# Designing a nanobody against the molybdopterin synthase subunit MoaD

The target is MoaD from Arachidicoccus: MNAEAEVLFFGNLTEVTGESSIRLWDVEDTDSVEQIVLNRYPELRKQMYLIALDRQLIHTNRLLKNNHTIAFMPPFSGG

The starting nanobody binder, numbered sequentially along its chain, is: QVQLVESGGGLVQAGGSLRLSCAVSGRTSSINAVGWFRQAPGKEREFVAGIRWSGRLTYVADSAKGRFTISRDNAKNSVYLQMDSLKPEDTALYYCAANDGDFISINVDEDFYNYWGQGTQVTVSS

A model of the two together, with the target as the first chain:
Amino acid sequence: MNAEAEVLFFGNLTEVTGESSIRLWDVEDTDSVEQIVLNRYPELRKQMYLIALDRQLIHTNRLLKNNHTIAFMPPFSGG
Amino acid sequence: QVQLVESGGGLVQAGGSLRLSCAVSGRTSSINAVGWFRQAPGKEREFVAGIRWSGRLTYVADSAKGRFTISRDNAKNSVYLQMDSLKPEDTALYYCAANDGDFISINVDEDFYNYWGQGTQVTVSS
């Protein structure tokens, strides 16, 4: 099954990756997207981030059935 | 709160194997990821491997890639580090650590881990 994902980076994560967006093909779930992103941009392994699928925050792996937008966002650290 | 207890360390000859266990107890529903760190004498503590508490995301540091495998058994609330092809430079005190909250990264920086075990010694003789 070949889902396509547009992956967006926000805040300081754009500086870490050097990208505001990338496109991935042939992805099955959000864990797969995250693994690909972390392998491609290993400095993200030192960052805190949240992931949103189609503008909805996720905390568990989600299957991808069609074209999706997956956003990597720094957490808001206001106290 | 969460408690972590390592076991499985010991003395092994180079080329040998050990399996470390990290038993996780307490409010495990809040755990995001578990990582293994190690500290050799005179060195800073370093990341070895990590695993997402749910799902299937894992990461193994380059120094251990191909030799160490991290796994999880949620029925036993345990994380395992299978260490194969051990070398004398793997000699260290090995800690398991966990973070909680909504951040989903397996972070290599020890400062993002809230809970730590007391460590288990691994000694690899030549």

All structures and binding changes here are computer predictions, not laboratory measurements.

## Trial 1: T58S and I104R

In the binder, T58 of CDR2 grazes the target's Q35, and I104 of CDR3 rests on the target's I51. Does the T58S/I104R variant gain or lose predicted affinity?

It gains predicted affinity and becomes the parent sequence, on which further mutations are made. S58 still only grazes Q35. R104 lies against the target's Y49, L50, I51 and H59, pairs backbones with Y49 and hydrogen-bonds to the H59 backbone. Arginine's longer reach probably helps, though neither mutation is tested alone.

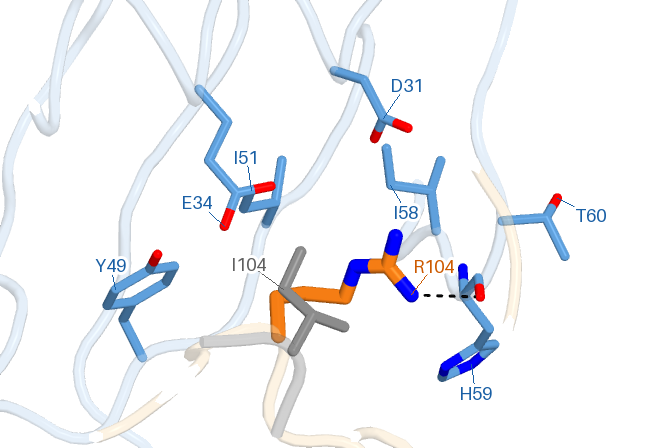
I104R near the target's Y49, I51 and H59, with the old side chain gray, the new one orange and target residues blue. Only one of the repeated predictions is pictured each time, with dashes for its possible hydrogen bonds; some don't hold up in repeat predictions, and the text doesn't count them.

## Trial 2: Y59M and F112Y

The binder's Y59 (CDR2) leans on the target's R45, and its F112 (CDR3) on M48. Do Y59M and F112Y strengthen predicted binding?

No, predicted binding gets weaker, and the parent sequence stays. Both new residues keep the same partners, and the binder's R104 even adds a salt bridge to the target's D31. The contacts do not explain the loss.

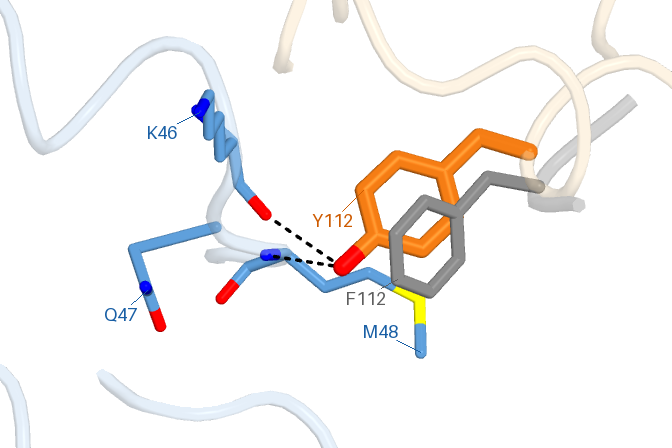
F112Y beside the target's K46, Q47 and M48.

## Trial 3: R56T and D102Y

The binder's R56 (CDR2) forms a salt bridge with the target's D29, hydrogen-bonds to S32, and meets D31 through packing and a backbone hydrogen bond. Its D102 (CDR3) brushes the target's L50 and H59. Are R56T and D102Y harmful or helpful?

Harmful, by the prediction, so both are dropped. T56 hydrogen-bonds to D31 but no longer reaches D29 or S32, while Y102 adds nothing. Threonine may be too short to span this patch.

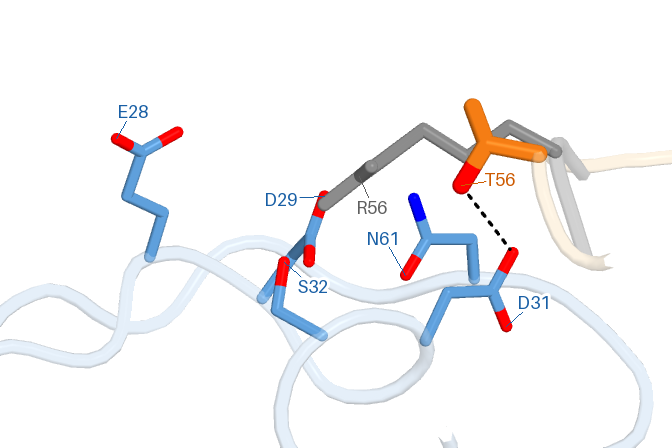
R56T near the target's D29, D31 and S32.

## Trial 4: S54E and V108I

The binder's S54 (CDR2) makes slight contact with the target's H59 and T60. Its V108 (CDR3) sits against the target's R45 and K46, pairing backbones with R45. Is affinity expected to rise or fall with S54E and V108I?

It is expected to rise, and this variant becomes the parent sequence. E54 rests on T60 and hydrogen-bonds to the target's N61 backbone, while I108 keeps valine's contacts. The binder's R104 leaves L50 but gains T60 and a salt bridge with D31. Glutamate's reach may help, as may isoleucine's extra carbon against the nonpolar stems of R45 and K46.

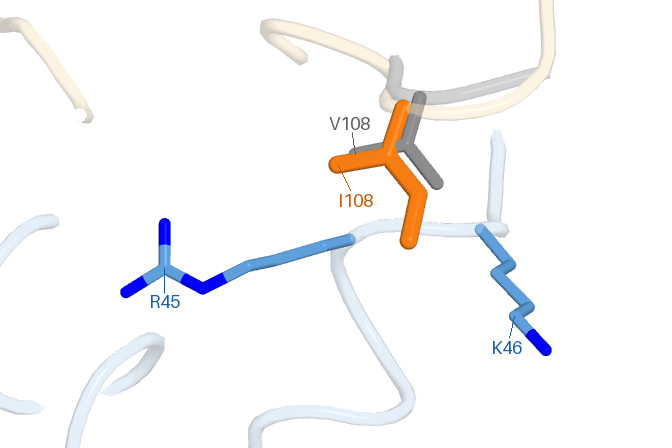
V108I beside the target's R45 and K46.

## Trial 5: S58P and D102G

The binder's S58 is in faint contact with the target's Q35, and its D102 now lies against H59. Do S58P and D102G tighten modelled binding?

No, modelled binding gets much weaker, and neither is kept. P58 has no stable partner, and G102 meets H59 through a backbone hydrogen bond. The binder's R56 stops packing against D31, and its S105 loses a hydrogen bond to the target's Q47 backbone. Proline restricts a backbone and glycine loosens it, so either could disturb its loop.

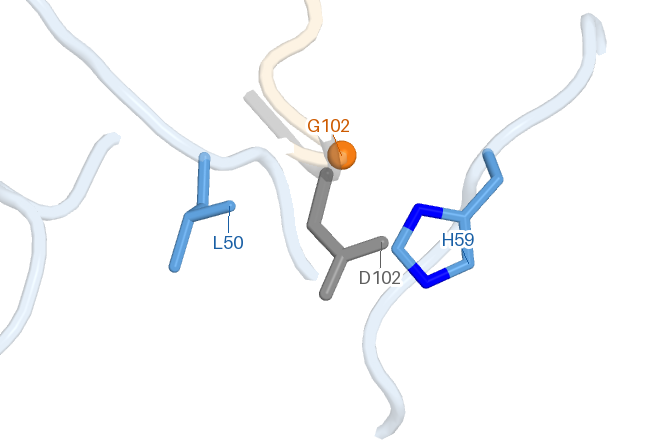
D102G near the target's L50 and H59.

## Trial 6: S105A and I108Y

In the binder's CDR3, S105 hydrogen-bonds to the target's Q47 backbone and touches Y49, while I108 covers R45 and K46. Do S105A and I108Y hurt or help?

They hurt badly in the prediction and are discarded. A105 still touches Y49 but has no hydroxyl to offer Q47. Y108 keeps isoleucine's contacts. The missing hydrogen bond is a plausible cause, although the bulky ring may also fit poorly.

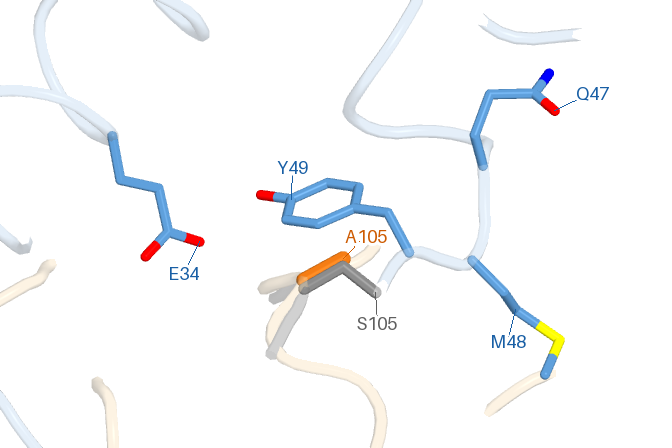
S105A near the target's Q47, M48 and Y49.

## Trial 7: I106K and N107D

Also in CDR3, the binder's I106 skims the target's R45, while N107 leans on K46 and hydrogen-bonds to the Q47 backbone. Does the I106K/N107D variant gain or lose computed affinity?

It loses a great deal of computed affinity, so the parent sequence stands. K106 pairs backbones with R45 and Q47 and lies along K46, Q47 and M48. D107 trades asparagine's contacts for a salt bridge with R45. The binder's R52 and R104 both lose salt bridges to the target's D31, and R104 leaves H59 and picks up E34. The new contacts seem to come at the price of a shifted binder.

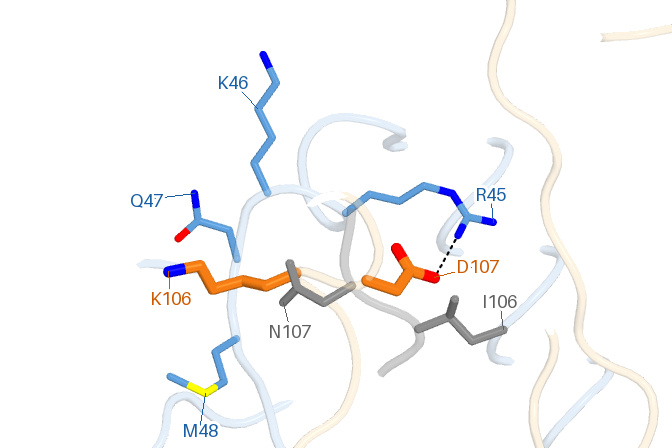
I106K and N107D near the target's R45, K46, Q47 and M48, with the old binder laid onto the new pose.

## Trial 8: R56S and D102S

The binder's R56 spans the target's D29, D31 and S32, and its D102 touches H59. Do R56S and D102S strengthen predicted binding?

No, predicted binding weakens, and both are set aside. S56 hydrogen-bonds only to D31, and S102 gives up H59 for a glancing contact with L50. As with threonine, a short side chain at 56 leaves D29 and S32 unattended, which probably contributes.

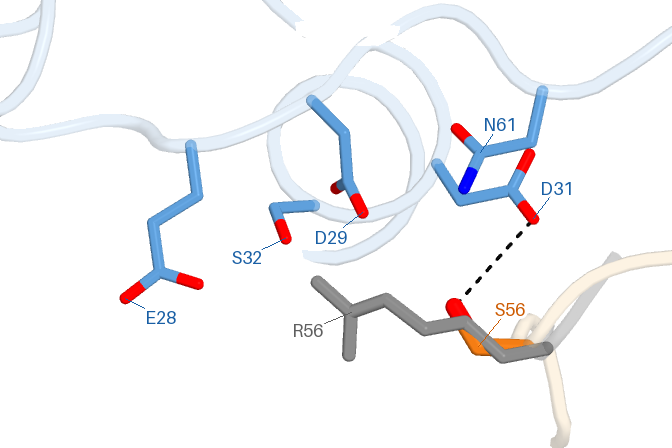
R56S near the target's D29, D31 and S32.

## Trial 9: R104N and S105Y

The binder's R104 contacts the target's D31, Y49, I51, H59 and T60, and its S105 holds the Q47 backbone and touches Y49. Are R104N and S105Y harmful or helpful?

Harmful, the prediction suggests, and neither is carried forward. N104 keeps Y49 and hydrogen-bonds to the Q47 backbone, while Y105 turns to H59, packing against it and bonding to its backbone. The two partly exchange partners, but neither reaches D31, I51 or T60, which may account for the loss.

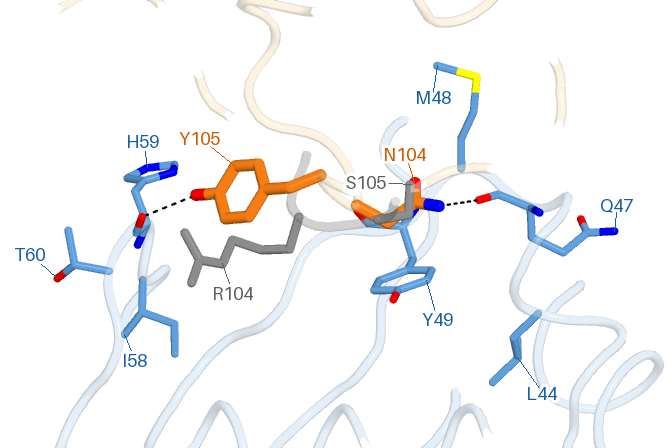
R104N and S105Y among the target's Q47, Y49, H59 and T60.

## Trial 10: R56Y and F103Y

The binder's R56 pairs its charge with the target's D29 and also meets D31 and S32. Its F103 (CDR3) rests on M48. Does the R56Y/F103Y variant gain or lose predicted affinity?

Neither; predicted affinity is about the same, and the parent sequence is retained. Y56 lies on D29 and D31 and hydrogen-bonds to D29 and the S32 backbone, keeping its own backbone bond to D31. Y103 touches M48 and L50. A large ring can apparently stand in for the salt bridge, unless Y103 masks a loss.

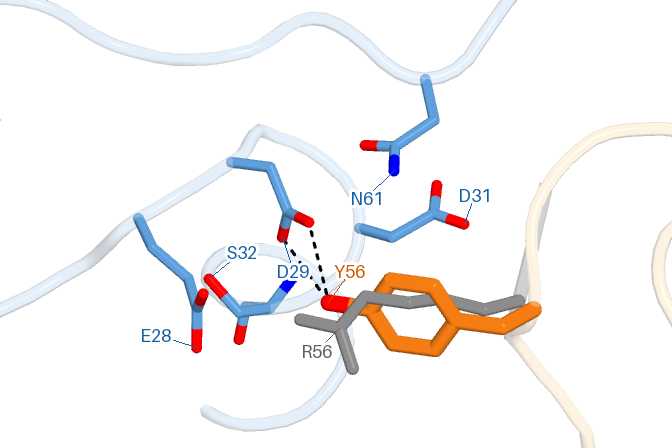
R56Y near the target's D29, D31 and S32.

## Trial 11: E54Y and I108A

The binder's E54 meets the target's T60 and the N61 backbone, and its I108 sits against R45 and K46. Do E54Y and I108A make modelled binding stronger?

No, modelled binding is far weaker, and both are dropped. Y54 finds no lasting partner, and A108 keeps only the backbone bond to R45. The binder's R104 also loses T60, and its S105 loses the bond to Q47. Both mutations remove contacts, so both may contribute.

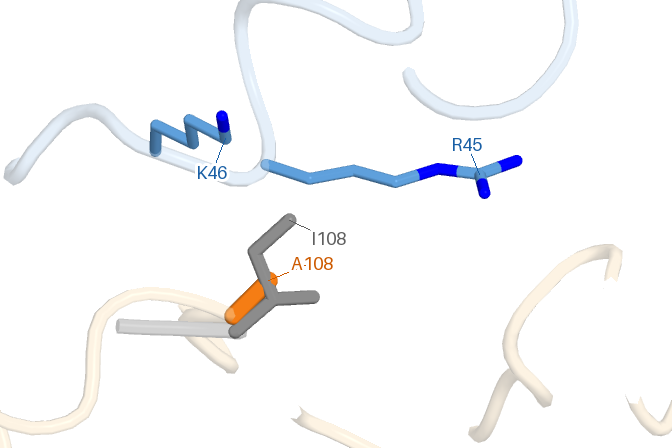
I108A beside the target's R45 and K46.

## Trial 12: R56Q and L57N

In the binder's CDR2, R56 covers the target's D29, D31 and S32, and L57 lies on the helical residues E34 and Q35. Are R56Q and L57N damaging or useful?

Very damaging, as computed, so the parent sequence stays. Q56 retains only its backbone bond to D31. N57 touches D31 and Q35 and bonds to the D31 backbone, but leaves E34. The binder's R52 loses its salt bridge to D31, and CDR3 loses some contact with the target's H59 and T60. Smaller or more polar side chains seem to cover this helix poorly.

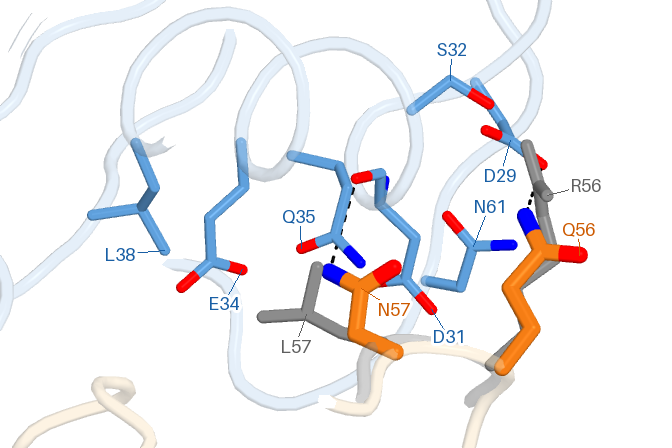
R56Q and L57N near the target's D29, D31, S32, E34 and Q35.

## Trial 13: Y59F and S105N

The binder's Y59 leans on the target's R45, and its S105 touches Y49 and bonds to the Q47 backbone. Is affinity expected to rise or fall with Y59F and S105N?

Neither; expected affinity hardly changes, and the mutations are not kept. F59 holds R45 and adds the target's L38, and N105 preserves serine's contacts. CDR2 gains a little contact elsewhere, while the binder's R104 loses Y49 and its D102 loses H59. The hydroxyl at 59 looks dispensable, and asparagine seems an adequate hydrogen-bond donor at 105.

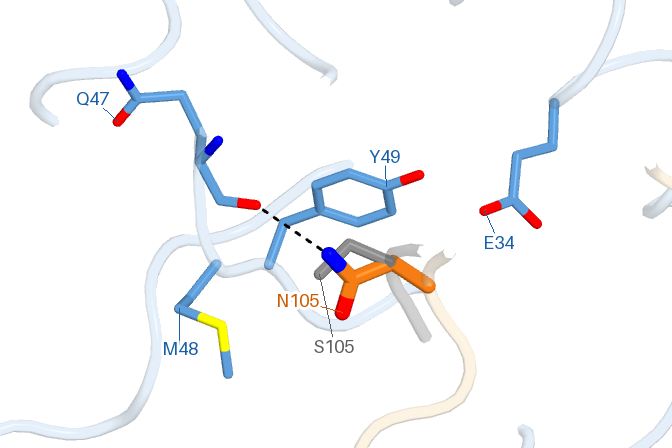
S105N near the target's Q47, M48 and Y49.

## Trial 14: R56W and D109L

The binder's R56 engages the target's D29, D31 and S32, while its D109 (CDR3) has no consistent partner. Do R56W and D109L strengthen predicted binding?

Yes, predicted binding strengthens, and this becomes the parent sequence. W56 spreads over D29, D31, S32 and Q35, hydrogen-bonds to D29 and keeps the backbone bond to D31. L109 settles against the target's K46. The binder's L57 adds a backbone bond to D31, and its F103 reaches Y49. Tryptophan's broad ring and leucine's contact with the lysine stem could both contribute.

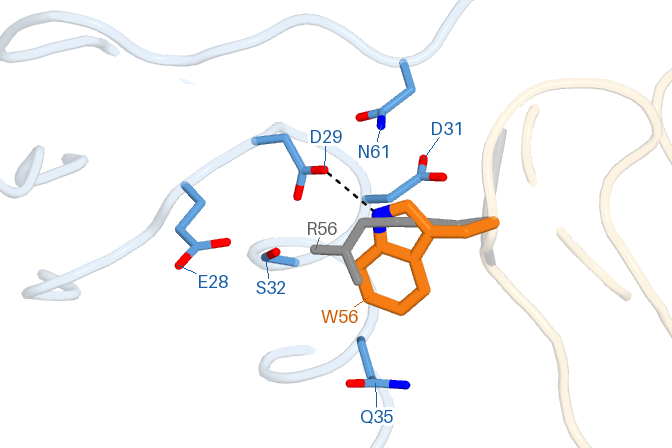
R56W near the target's D29, D31, S32 and Q35.

## Trial 15: S58T and N107T

The binder's S58 now has no regular target contact, and its N107 touches the target's K46 and bonds to the Q47 backbone. Are S58T and N107T harmful or helpful?

Harmful, according to the prediction, and both are discarded. T58 stays out of contact, while T107 switches to the R45 backbone and M48. The binder's F103 and R104 stop packing against Y49, and its E54 loses the bond to N61. Asparagine at 107 may help keep CDR3 seated.

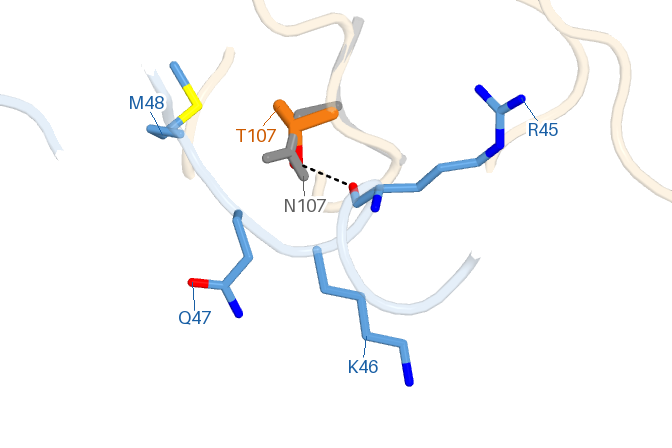
N107T near the target's R45, K46, Q47 and M48.

## Trial 16: V34M and F103V

The binder's V34 (CDR1) makes no steady contact, while its F103 lies on the target's M48, Y49, L50 and P75. Does the V34M/F103V variant gain or lose computed affinity?

Neither; computed affinity is roughly level, and the parent sequence stands. M34 also makes no steady contact, and V103 keeps all but Y49. This nonpolar patch does not appear to need a ring.

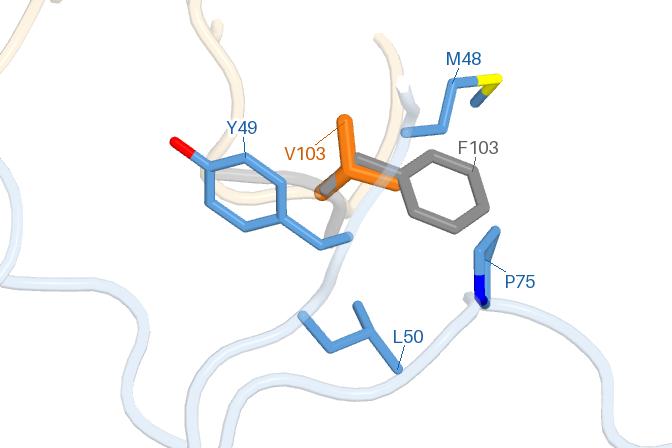
F103V near the target's M48, Y49, L50 and P75.

## Trial 17: N99L and F103V

The binder's N99 (CDR3) has no stable partner, and its F103 covers the target's M48, Y49, L50 and P75. Do N99L and F103V tighten modelled binding?

No, modelled binding stays about the same, and neither is adopted. V103 touches only M48 and P75, while the binder's L99 and N107 both gain contact with M48. Valine again seems tolerated, and extra packing around M48 brings no clear net benefit.

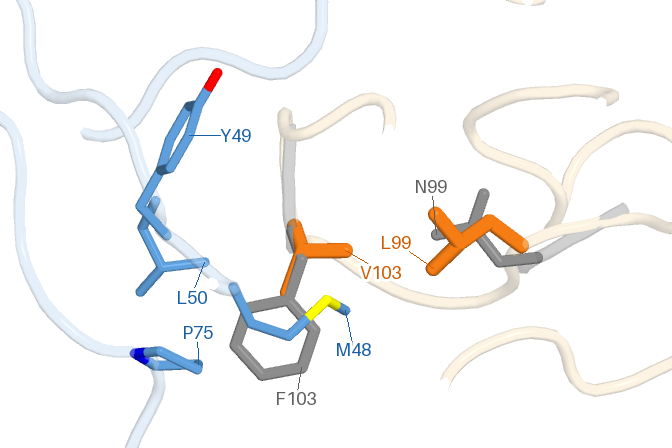
F103V and N99L near the target's M48, Y49, L50 and P75.

## Trial 18: F103M and L109F

The binder's F103 sits on the target's M48, Y49, L50 and P75, and its L109 on K46. Do F103M and L109F hurt or help?

They are predicted to hurt, and both are dropped. M103 keeps L50 and P75 but loses Y49 and M48, while F109 still touches K46. Every tolerated residue at 103 touches M48, so that loss may matter, though the ring at 109 could also be responsible.

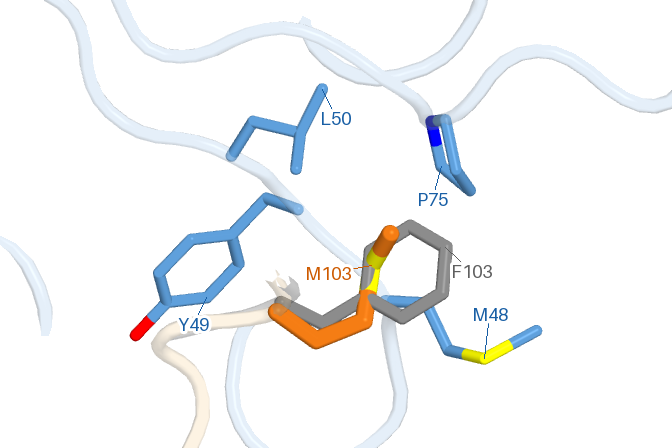
F103M near the target's M48, Y49, L50 and P75.

## Trial 19: G55Q and L109Y

The binder's G55 (CDR2) lightly touches the target's D31 and N61, and its L109 rests on K46. Does the G55Q/L109Y variant gain or lose predicted affinity?

It loses predicted affinity heavily, and the parent sequence is unchanged. The complex is modelled too uncertainly for new contacts to be read. The CDR2 turn may need glycine's flexibility, or position 109 may suit rings poorly.

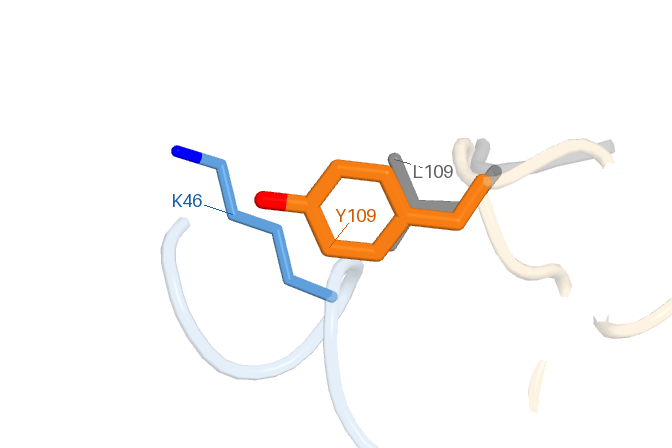
L109Y beside the target's K46.

## What MoaD wants from a binder

The best design comes from trial 14 and carries S54E, R56W, T58S, I104R, V108I and D109L. Its interface is modelled confidently, and its predicted binding is far better than that of the starting nanobody.

Its sequence is: QVQLVESGGGLVQAGGSLRLSCAVSGRTSSINAVGWFRQAPGKEREFVAGIRWEGWLSYVADSAKGRFTISRDNAKNSVYLQMDSLKPEDTALYYCAANDGDFRSINILEDFYNYWGQGTQVTVSS

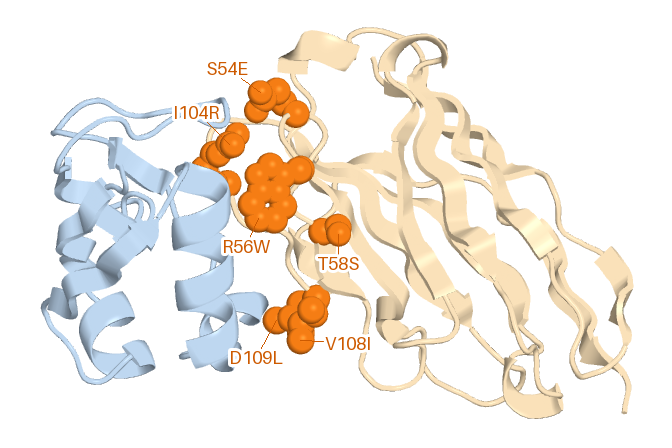
The whole final complex, with the target pale blue, the binder pale orange and side chains that differ from the start as orange spheres.

Because mutations come in pairs, preferences at single positions are inferences. In the binder's CDR2, the predictions favor a large side chain at 56 that spans the target's D29, D31 and S32. Tryptophan appears in the best design, and positive charge seems unnecessary there. Around it, R52 forms salt bridges with the target's D31 and E34, L57 covers the helix, E54 reaches T60 and N61, and an aromatic ring at 59 lies on R45.

In CDR3, they favor a long arginine at 104 reaching the target's Y49, I51, H59 and T60, and small hydrogen-bond donors at 105 and 107 facing the Q47 backbone. Medium aliphatic side chains at 108 and 109 suit the stems of R45 and K46. Position 103 accepts phenylalanine, tyrosine or valine against the patch around M48, which the binder's F112 also touches.

The predictions argue against threonine, serine or glutamine at 56, alanine at 105 or 108, rings at 108 or 109, and new charges at 106 and 107. They also counsel caution in replacing G55 or D102, or putting proline at 58.